# Mutating a minibinder against ArsD

The target is the arsenical resistance operon trans-acting repressor ArsD, from Syntrophaceae.

Target sequence: MKTRSSIVRIFTAPLQFPCGPGTTCCSIGQSEETVNALVAAVEDLGVSVKVHNIEGDGDDLIRRFPSASDLLREFGPGITPILILNDDVVAMGVSTPEDARTVIREKLGQ

Starting binder sequence: SPAYYRIRLPTPDFRAILRVPKDLRRPEDLRVGGRIARVRYDPRLDVFVVEFGGRRFPGFARDLRN

A model of the two together, with the target as the first chain:
Amino acid sequence: MKTRSSIVRIFTAPLQFPCGPGTTCCSIGQSEETVNALVAAVEDLGVSVKVHNIEGDGDDLIRRFPSASDLLREFGPGITPILILNDDVVAMGVSTPEDARTVIREKLGQ
Amino acid sequence: SPAYYRIRLPTPDFRAILRVPKDLRRPEDLRVGGRIARVRYDPRLDVFVVEFGGRRFPGFARDLRN
């Protein structure tokens, strides 16, 4: 018997500083270190994880997820990282690996 | 009984959970730690839209237990 595997997609944005470096403005996007930490935390739950940068392969791919695409259009890249479990948006603007793990664990019923 | 959704405010300087009534019918101003968050529901996007600290961001209706 074959069980379905779940896939978590993390849509990310390039790290940028809208008000310029050295300001008190919040950054947008995620560093490679931040993305790697999110991936590790979620993969620890035993699910497949894929990362898609909204300025890279995620630009076109996100259109396959209309709710995420609409949210990104409406609110901009400040709502990244966007976590999609299979076909459902389950989180936006996830600040820590622990929060990402907790959201996915609850959705999986673990 | 109070029926509230909990929405975590995504600001690094202020970590609070906004309690939004499940029967919200129009925009409301809610107090959070001596400040005001204006909240409305967007039925097209199926999210709450929170205006706080001069910024606008979405929150899911069903998020995070205490």
């Amino acid at each position: 018997m074959k069980t379905r595997s779940s896939i978590v997609r993390i849509f990310t944005a390039p790290l940028q500083f809208p008000c310029g470096p050295g300001t008190t403005c919040c950054s947008i996007g995620q560093s490679e270190e931040t993305v790697n930490a999110l991936v590790a935390a979620v993969e620890d739950l035993g699910v497949s994880v894929k990362v898609h940068n909204i300025e890279g392969d995620g630009d076109d791919l996100i259109r396959r997820f209309p709710s995420a695409s609409d949210l990104l259009r409406e609110f901009g890249p400040g709502i990244t990282p966007i976590l999609i479990l299979n076909d459902d948006v389950v989180a936006m603007g996830v600040s820590t690996p622990e929060d990402a793990r907790t959201v996915i664990r609850e959705k999986l019923g673990q | 009984s109070p029926a509230y959704y909990r929405i975590r405010l995504p600001t690094p300087d202020f970590r609070a959970i906004l309690r939004v009534p499940k029967d919200l019918r129009r925009p409301e101003d809610l107090r959070v730690g001596g400040r005001i968050a204006r909240v409305r529901y967007d039925p097209r996007l199926d999210v709450f839209v929170v205006e706080f600290g001069g910024r606008r961001f979405p929150g899911f209706a069903r998020d995070l237990r205490n």

Nothing here was measured: all structures and all changes in binding are computed predictions.

## 1. D42W

The binder's Asp42 sits on a strand, with no steady target contact. Can we order D42W without worrying about losing predicted binding?

No, binding likely drops, and the starting design remains the running best. The variant has no reliable pose, so contacts cannot tell us why.

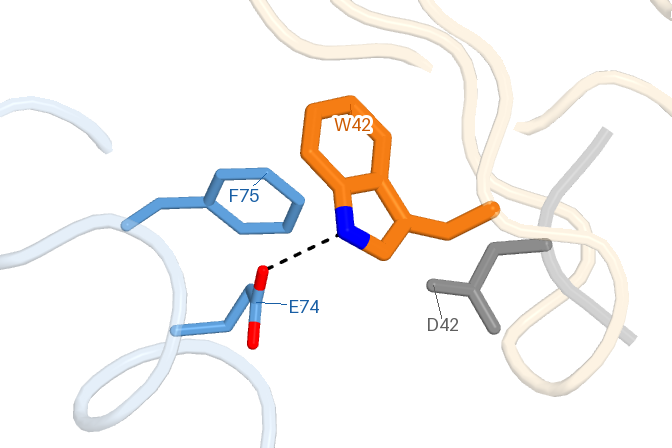
D42W near the target's Glu74 and Phe75, with the old side chain gray, the new one orange and target residues blue. Dashes in these pictures mark polar contacts in a single prediction; only those that persist from model to model count as bonds in the text.

## 2. L45F+V49K+F57H

The binder's loop residue Leu45 packs against the target's Asp70, Leu71, Glu74 and Phe75. On the binder's strands, Val49 contacts that same Phe75 and Phe57 grazes it. Does L45F+V49K+F57H show enhanced predicted affinity over the running best?

No, it is greatly diminished, and no dependable pose emerges. Lysine's charge may suit the aromatic ring poorly, but these mutations cannot be judged separately.

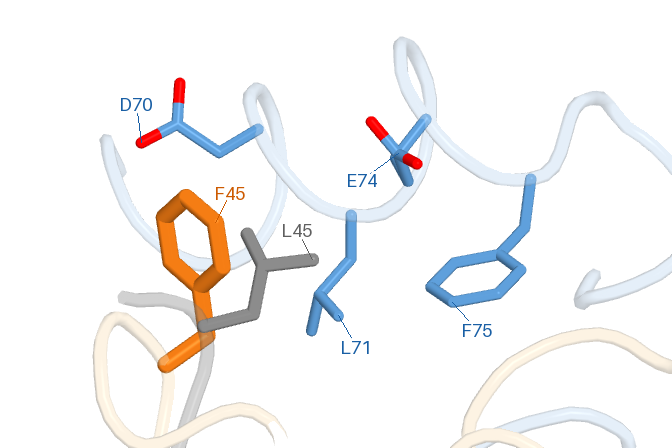
L45F, laid onto the earlier pose, with the target's Asp70, Leu71, Glu74 and Phe75.

## 3. F60M

The binder's strand residue Phe60 rests on a target strand, at Val89, Val90, Ala91 and Met92. Is predicted binding lost with F60M?

No, it is gained, and this variant becomes the running best. Met60 touches the same residues, so perhaps its flexible chain fits this hydrophobic surface better than a rigid ring.

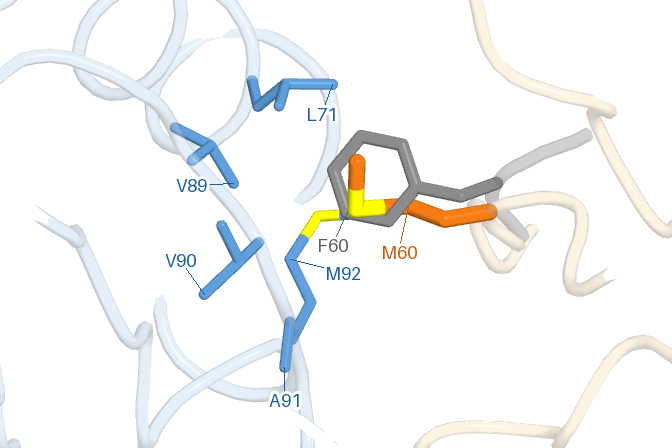
F60M with the target's Leu71, Val89, Val90, Ala91 and Met92.

## 4. D42W+L45F+R56K

The binder's Asp42 lacks a steady contact, and Leu45 lies against the target's Asp70, Leu71, Glu74 and Phe75. The binder's strand residue Arg56 packs on Phe75 and holds Glu74 by a salt bridge and a backbone hydrogen bond. What does D42W+L45F+R56K do to predicted affinity?

It raises it greatly, giving a new running best with a shifted pose. Trp42 packs on the target's Asp70 and Glu74, and Phe45 on Ser67, Asp70, Leu71 and Val89. Lys56 keeps the salt bridge and packing but not the hydrogen bond.

Elsewhere on the binder, Arg44 switches its salt bridge from the target's Glu74 to Asp70, Arg40 and Val49 gain Glu74, and Val47 leaves Leu71. The new rings probably cover the target helix better, though no single mutation can take the credit. D42W alone fared worse, so its value appears to depend on context.

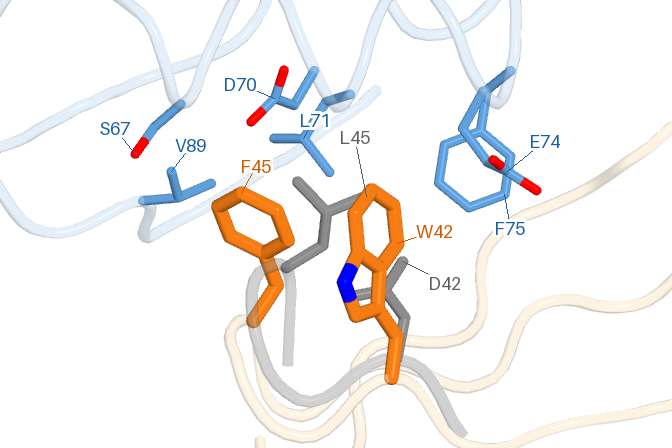
L45F and D42W, with the old binder laid onto the new pose, beside the target's Ser67, Asp70, Leu71, Glu74, Phe75 and Val89.

## 5. R40L+P58M+R62T

On the binder's strands, Arg40 pairs with the target's Glu74, and Pro58 nestles against Phe75, Ile79 and Met92. The binder's helical Arg62 forms a salt bridge with the target's Asp88 and a hydrogen bond to the Val89 backbone, but lies near the like-charged Lys107. Can we order R40L+P58M+R62T and expect to keep binding?

No, binding likely drops sharply, and the pose becomes uncertain. Removing salt bridges or disturbing the proline's fit could each be responsible.

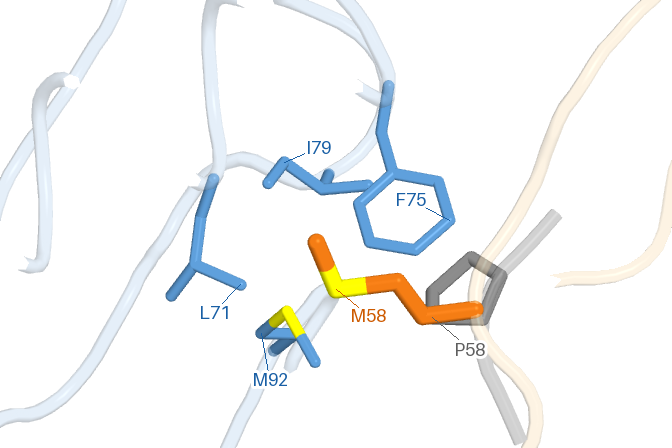
P58M, laid onto the earlier pose, with the target's Leu71, Phe75, Ile79 and Met92.

## 6. G59V

The binder's Gly59 lies on the strand between Pro58 and Met60, without a lasting target contact. Does G59V enhance predicted affinity over the running best?

Yes, it does, and the mutation is carried forward. Val59 makes no steady contact either, and the binder's Val49 loses the target's Glu74, so contacts do not explain the gain. Valine favors strands and may steady this one.

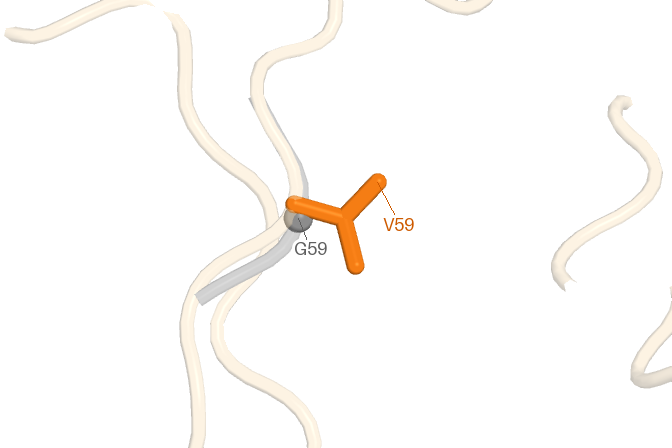
G59V, with no target residue close enough to be drawn.

## 7. P58T

The binder's Pro58 packs against the target's Phe75, Ile79 and Met92. Is predicted binding lost with P58T?

Yes, it declines steeply, with no trustworthy pose. Threonine brings a hydroxyl to a hydrophobic patch and frees the backbone, so the loss may reflect the missing ring's shape and rigidity.

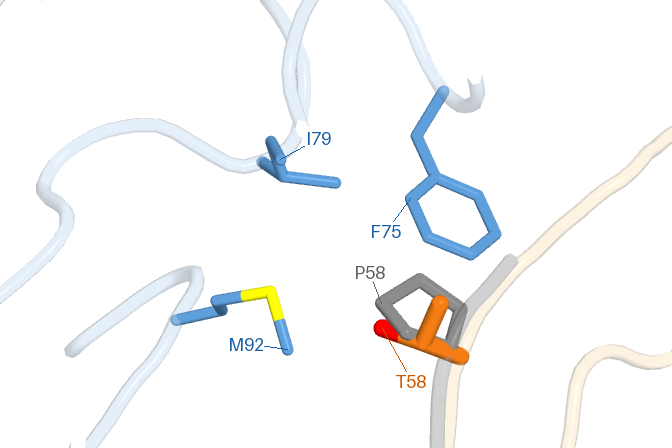
P58T, laid onto the earlier pose, with the target's Phe75, Ile79 and Met92.

## 8. R62W

In the running best, the binder's Arg62 sits close to another positive charge, the target's Lys107. What does R62W do to predicted affinity?

Nothing meaningful, so Arg62 stays. Trp62 packs on the target's Lys107 and Gln110. Meanwhile the binder's Trp42 gains the target's Leu71, but both it and Phe45 lose Asp70. Relief from repulsion may be offset by those losses, or this position may matter little.

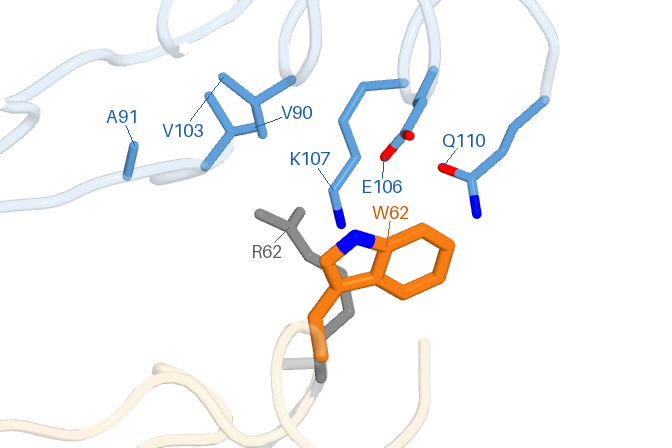
R62W with the target's Val90, Ala91, Val103, Glu106, Lys107 and Gln110.

## 9. K56I+P58V+M60P

Along one binder strand, Lys56 pairs with the target's Glu74 and packs on Phe75, Pro58 meets Phe75, Ile79 and Met92, and Met60 covers Val90, Ala91 and Met92. Can we order K56I+P58V+M60P without risking predicted binding?

No, binding likely falls a long way, and the binder cannot be placed with confidence. Isoleucine cannot form the salt bridge, valine lacks the ring, and a new proline may distort the strand. Any of these could contribute.

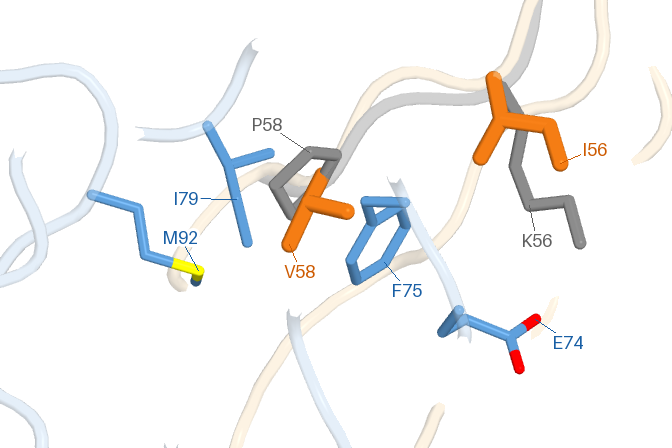
P58V and K56I, laid onto the earlier pose, with the target's Glu74, Phe75, Ile79 and Met92.

## 10. R44L

The binder's loop residue Arg44 forms a salt bridge with the target's Asp70. Does R44L show enhanced predicted affinity?

No, it is much diminished, and no convincing pose is found. Leucine is shorter and uncharged, so the loop probably loses an anchor on the acidic helix.

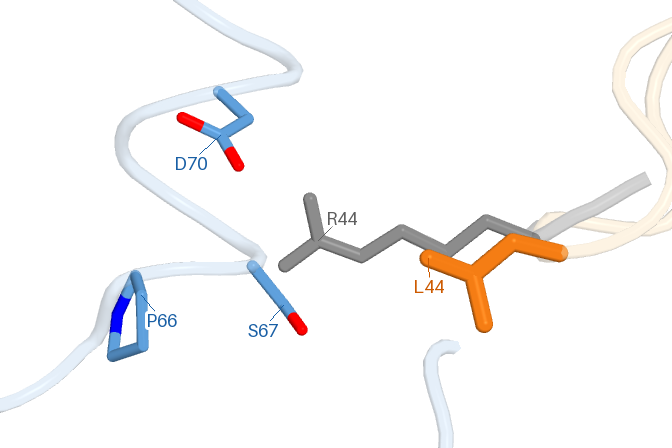
R44L, laid onto the earlier pose, with the target's Pro66, Ser67 and Asp70.

## 11. V47Y

The binder's strand residue Val47 only brushes the target's Met92. Is predicted binding lost with V47Y?

Yes, it declines heavily, leaving the pose unresolved. Tyrosine may be too bulky here: a light contact need not mean spare room.

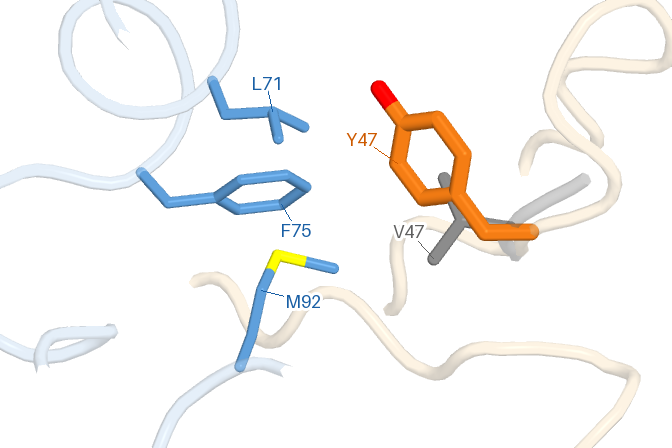
V47Y, laid onto the earlier pose, with the target's Leu71, Phe75 and Met92.

## 12. R44Y

The binder's Arg44 still pairs with the target's Asp70. What does R44Y do to predicted affinity?

It lowers it sharply. Tyr44 merely grazes the target's Ser67, and the salt bridge is gone. Together with leucine's result, this suggests that the position needs a positive charge.

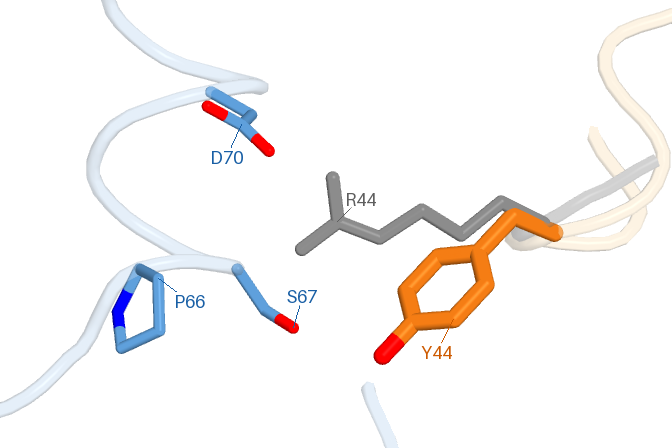
R44Y with the target's Pro66, Ser67 and Asp70.

## 13. W42L

The binder's Trp42 now spreads over the target's Asp70, Glu74 and Phe75. Can we order W42L and expect binding to hold?

No, binding likely drops substantially. Leu42 makes no steady contact, and a new hydrogen bond from the binder's Lys56 to the target's Glu74 backbone does not compensate. In this pose, tryptophan's reach and broad face seem necessary.

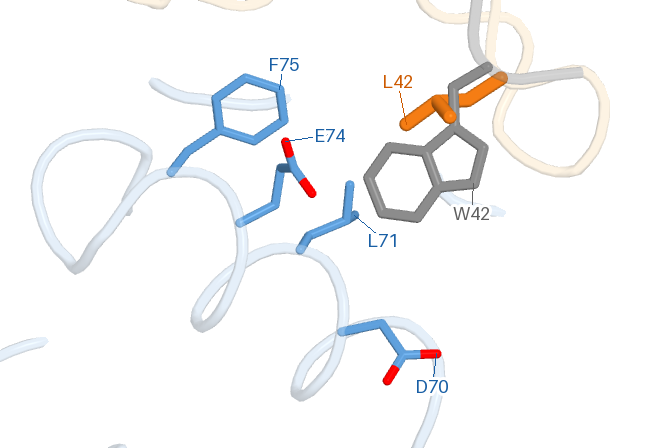
W42L with the target's Asp70, Leu71, Glu74 and Phe75.

## 14. P58A

The binder's Pro58 remains against the target's Phe75, Ile79 and Met92. Does P58A improve predicted affinity over the running best?

No, it is far weaker, with no credible pose. Alanine is nonpolar, so polarity alone is unlikely to explain threonine's result. Both point to the proline ring itself.

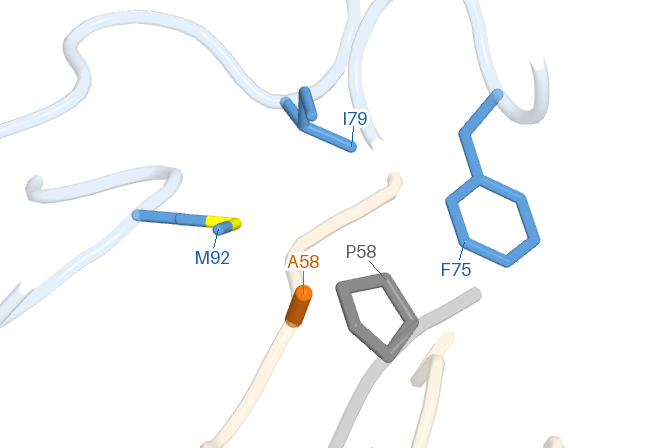
P58A with the target's Phe75, Ile79 and Met92.

## 15. R44K+P58A+M60A

The binder's Arg44 pairs with the target's Asp70, Pro58 contacts Phe75, Ile79 and Met92, and Met60 lies on Val90, Ala91 and Met92. Is predicted binding lost with R44K+P58A+M60A?

Yes, it declines severely, and no pose is well defined. The alanines probably remove hydrophobic packing. Since P58A alone causes a large predicted loss, we cannot tell whether lysine could replace Arg44.

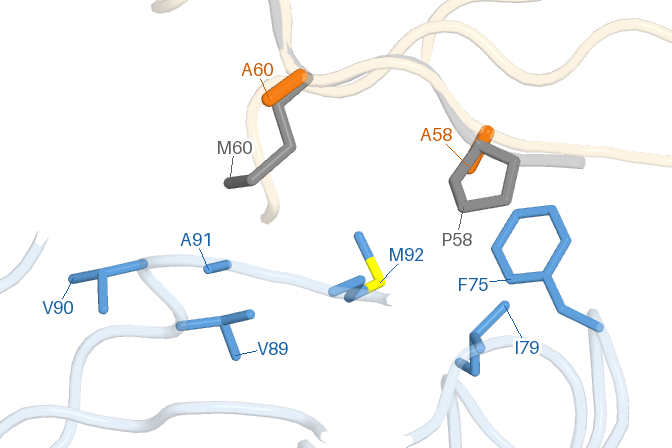
P58A and M60A, laid onto the earlier pose, with the target's Phe75, Ile79, Val89, Val90, Ala91 and Met92.

## 16. F45L

The binder's Phe45 packs on the target's Ser67, Asp70, Leu71 and Val89. What does F45L, restoring the original residue, do to predicted affinity?

It lowers it greatly. Leu45 retains only the target's Leu71, and the binder's Trp42 loses Asp70. The larger ring appears to span the target's helix and strand while helping to position the tryptophan.

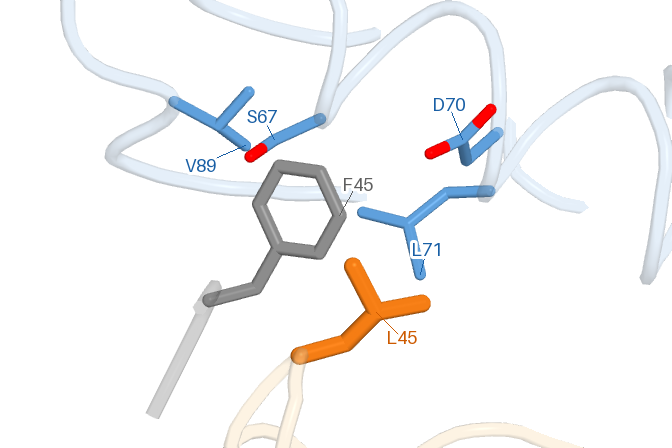
F45L with the target's Ser67, Asp70, Leu71 and Val89.

## What this target wants from a binder

The best design is variant 6, carrying D42W+L45F+R56K+G59V+F60M. It is predicted to bind far better than the start, with a confidently modelled interface.

Final binder sequence: SPAYYRIRLPTPDFRAILRVPKDLRRPEDLRVGGRIARVRYWPRFDVFVVEFGGRKFPVMARDLRN

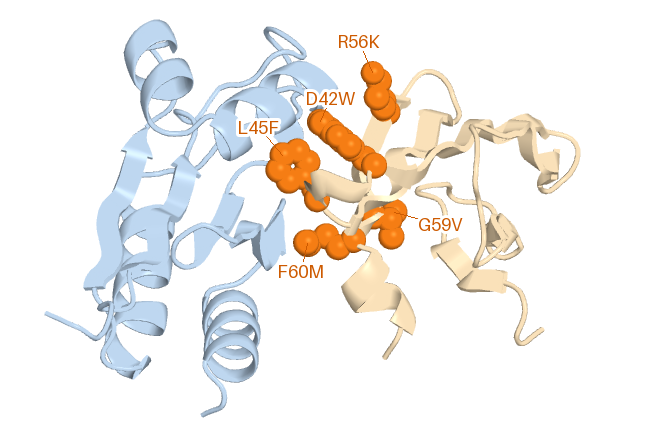
The final complex, with the target pale blue, the binder pale orange and side chains that differ from the start as orange spheres.

The predictions favor large aromatics at binder positions 42 and 45, together covering the target helix from Ser67 to Phe75. Around them, they favor positive charges facing the target's acids: Arg44 for Asp70, and Arg40 and Lys56 for Glu74. Of these charges, only Arg44 was tested alone.

Against the target's hydrophobic surface, the predictions favor the binder's Pro58 on Phe75, Ile79 and Met92, with a flexible Met60 on the neighboring strand. Val49 adds packing on the target's Phe75, Val59 may support the binder's own strand, and position 62 accepts arginine or tryptophan.

They argue against replacing the binder's Pro58, removing the charge at 44, putting a bulky ring at 47, or shrinking either aromatic to leucine once this pose is established.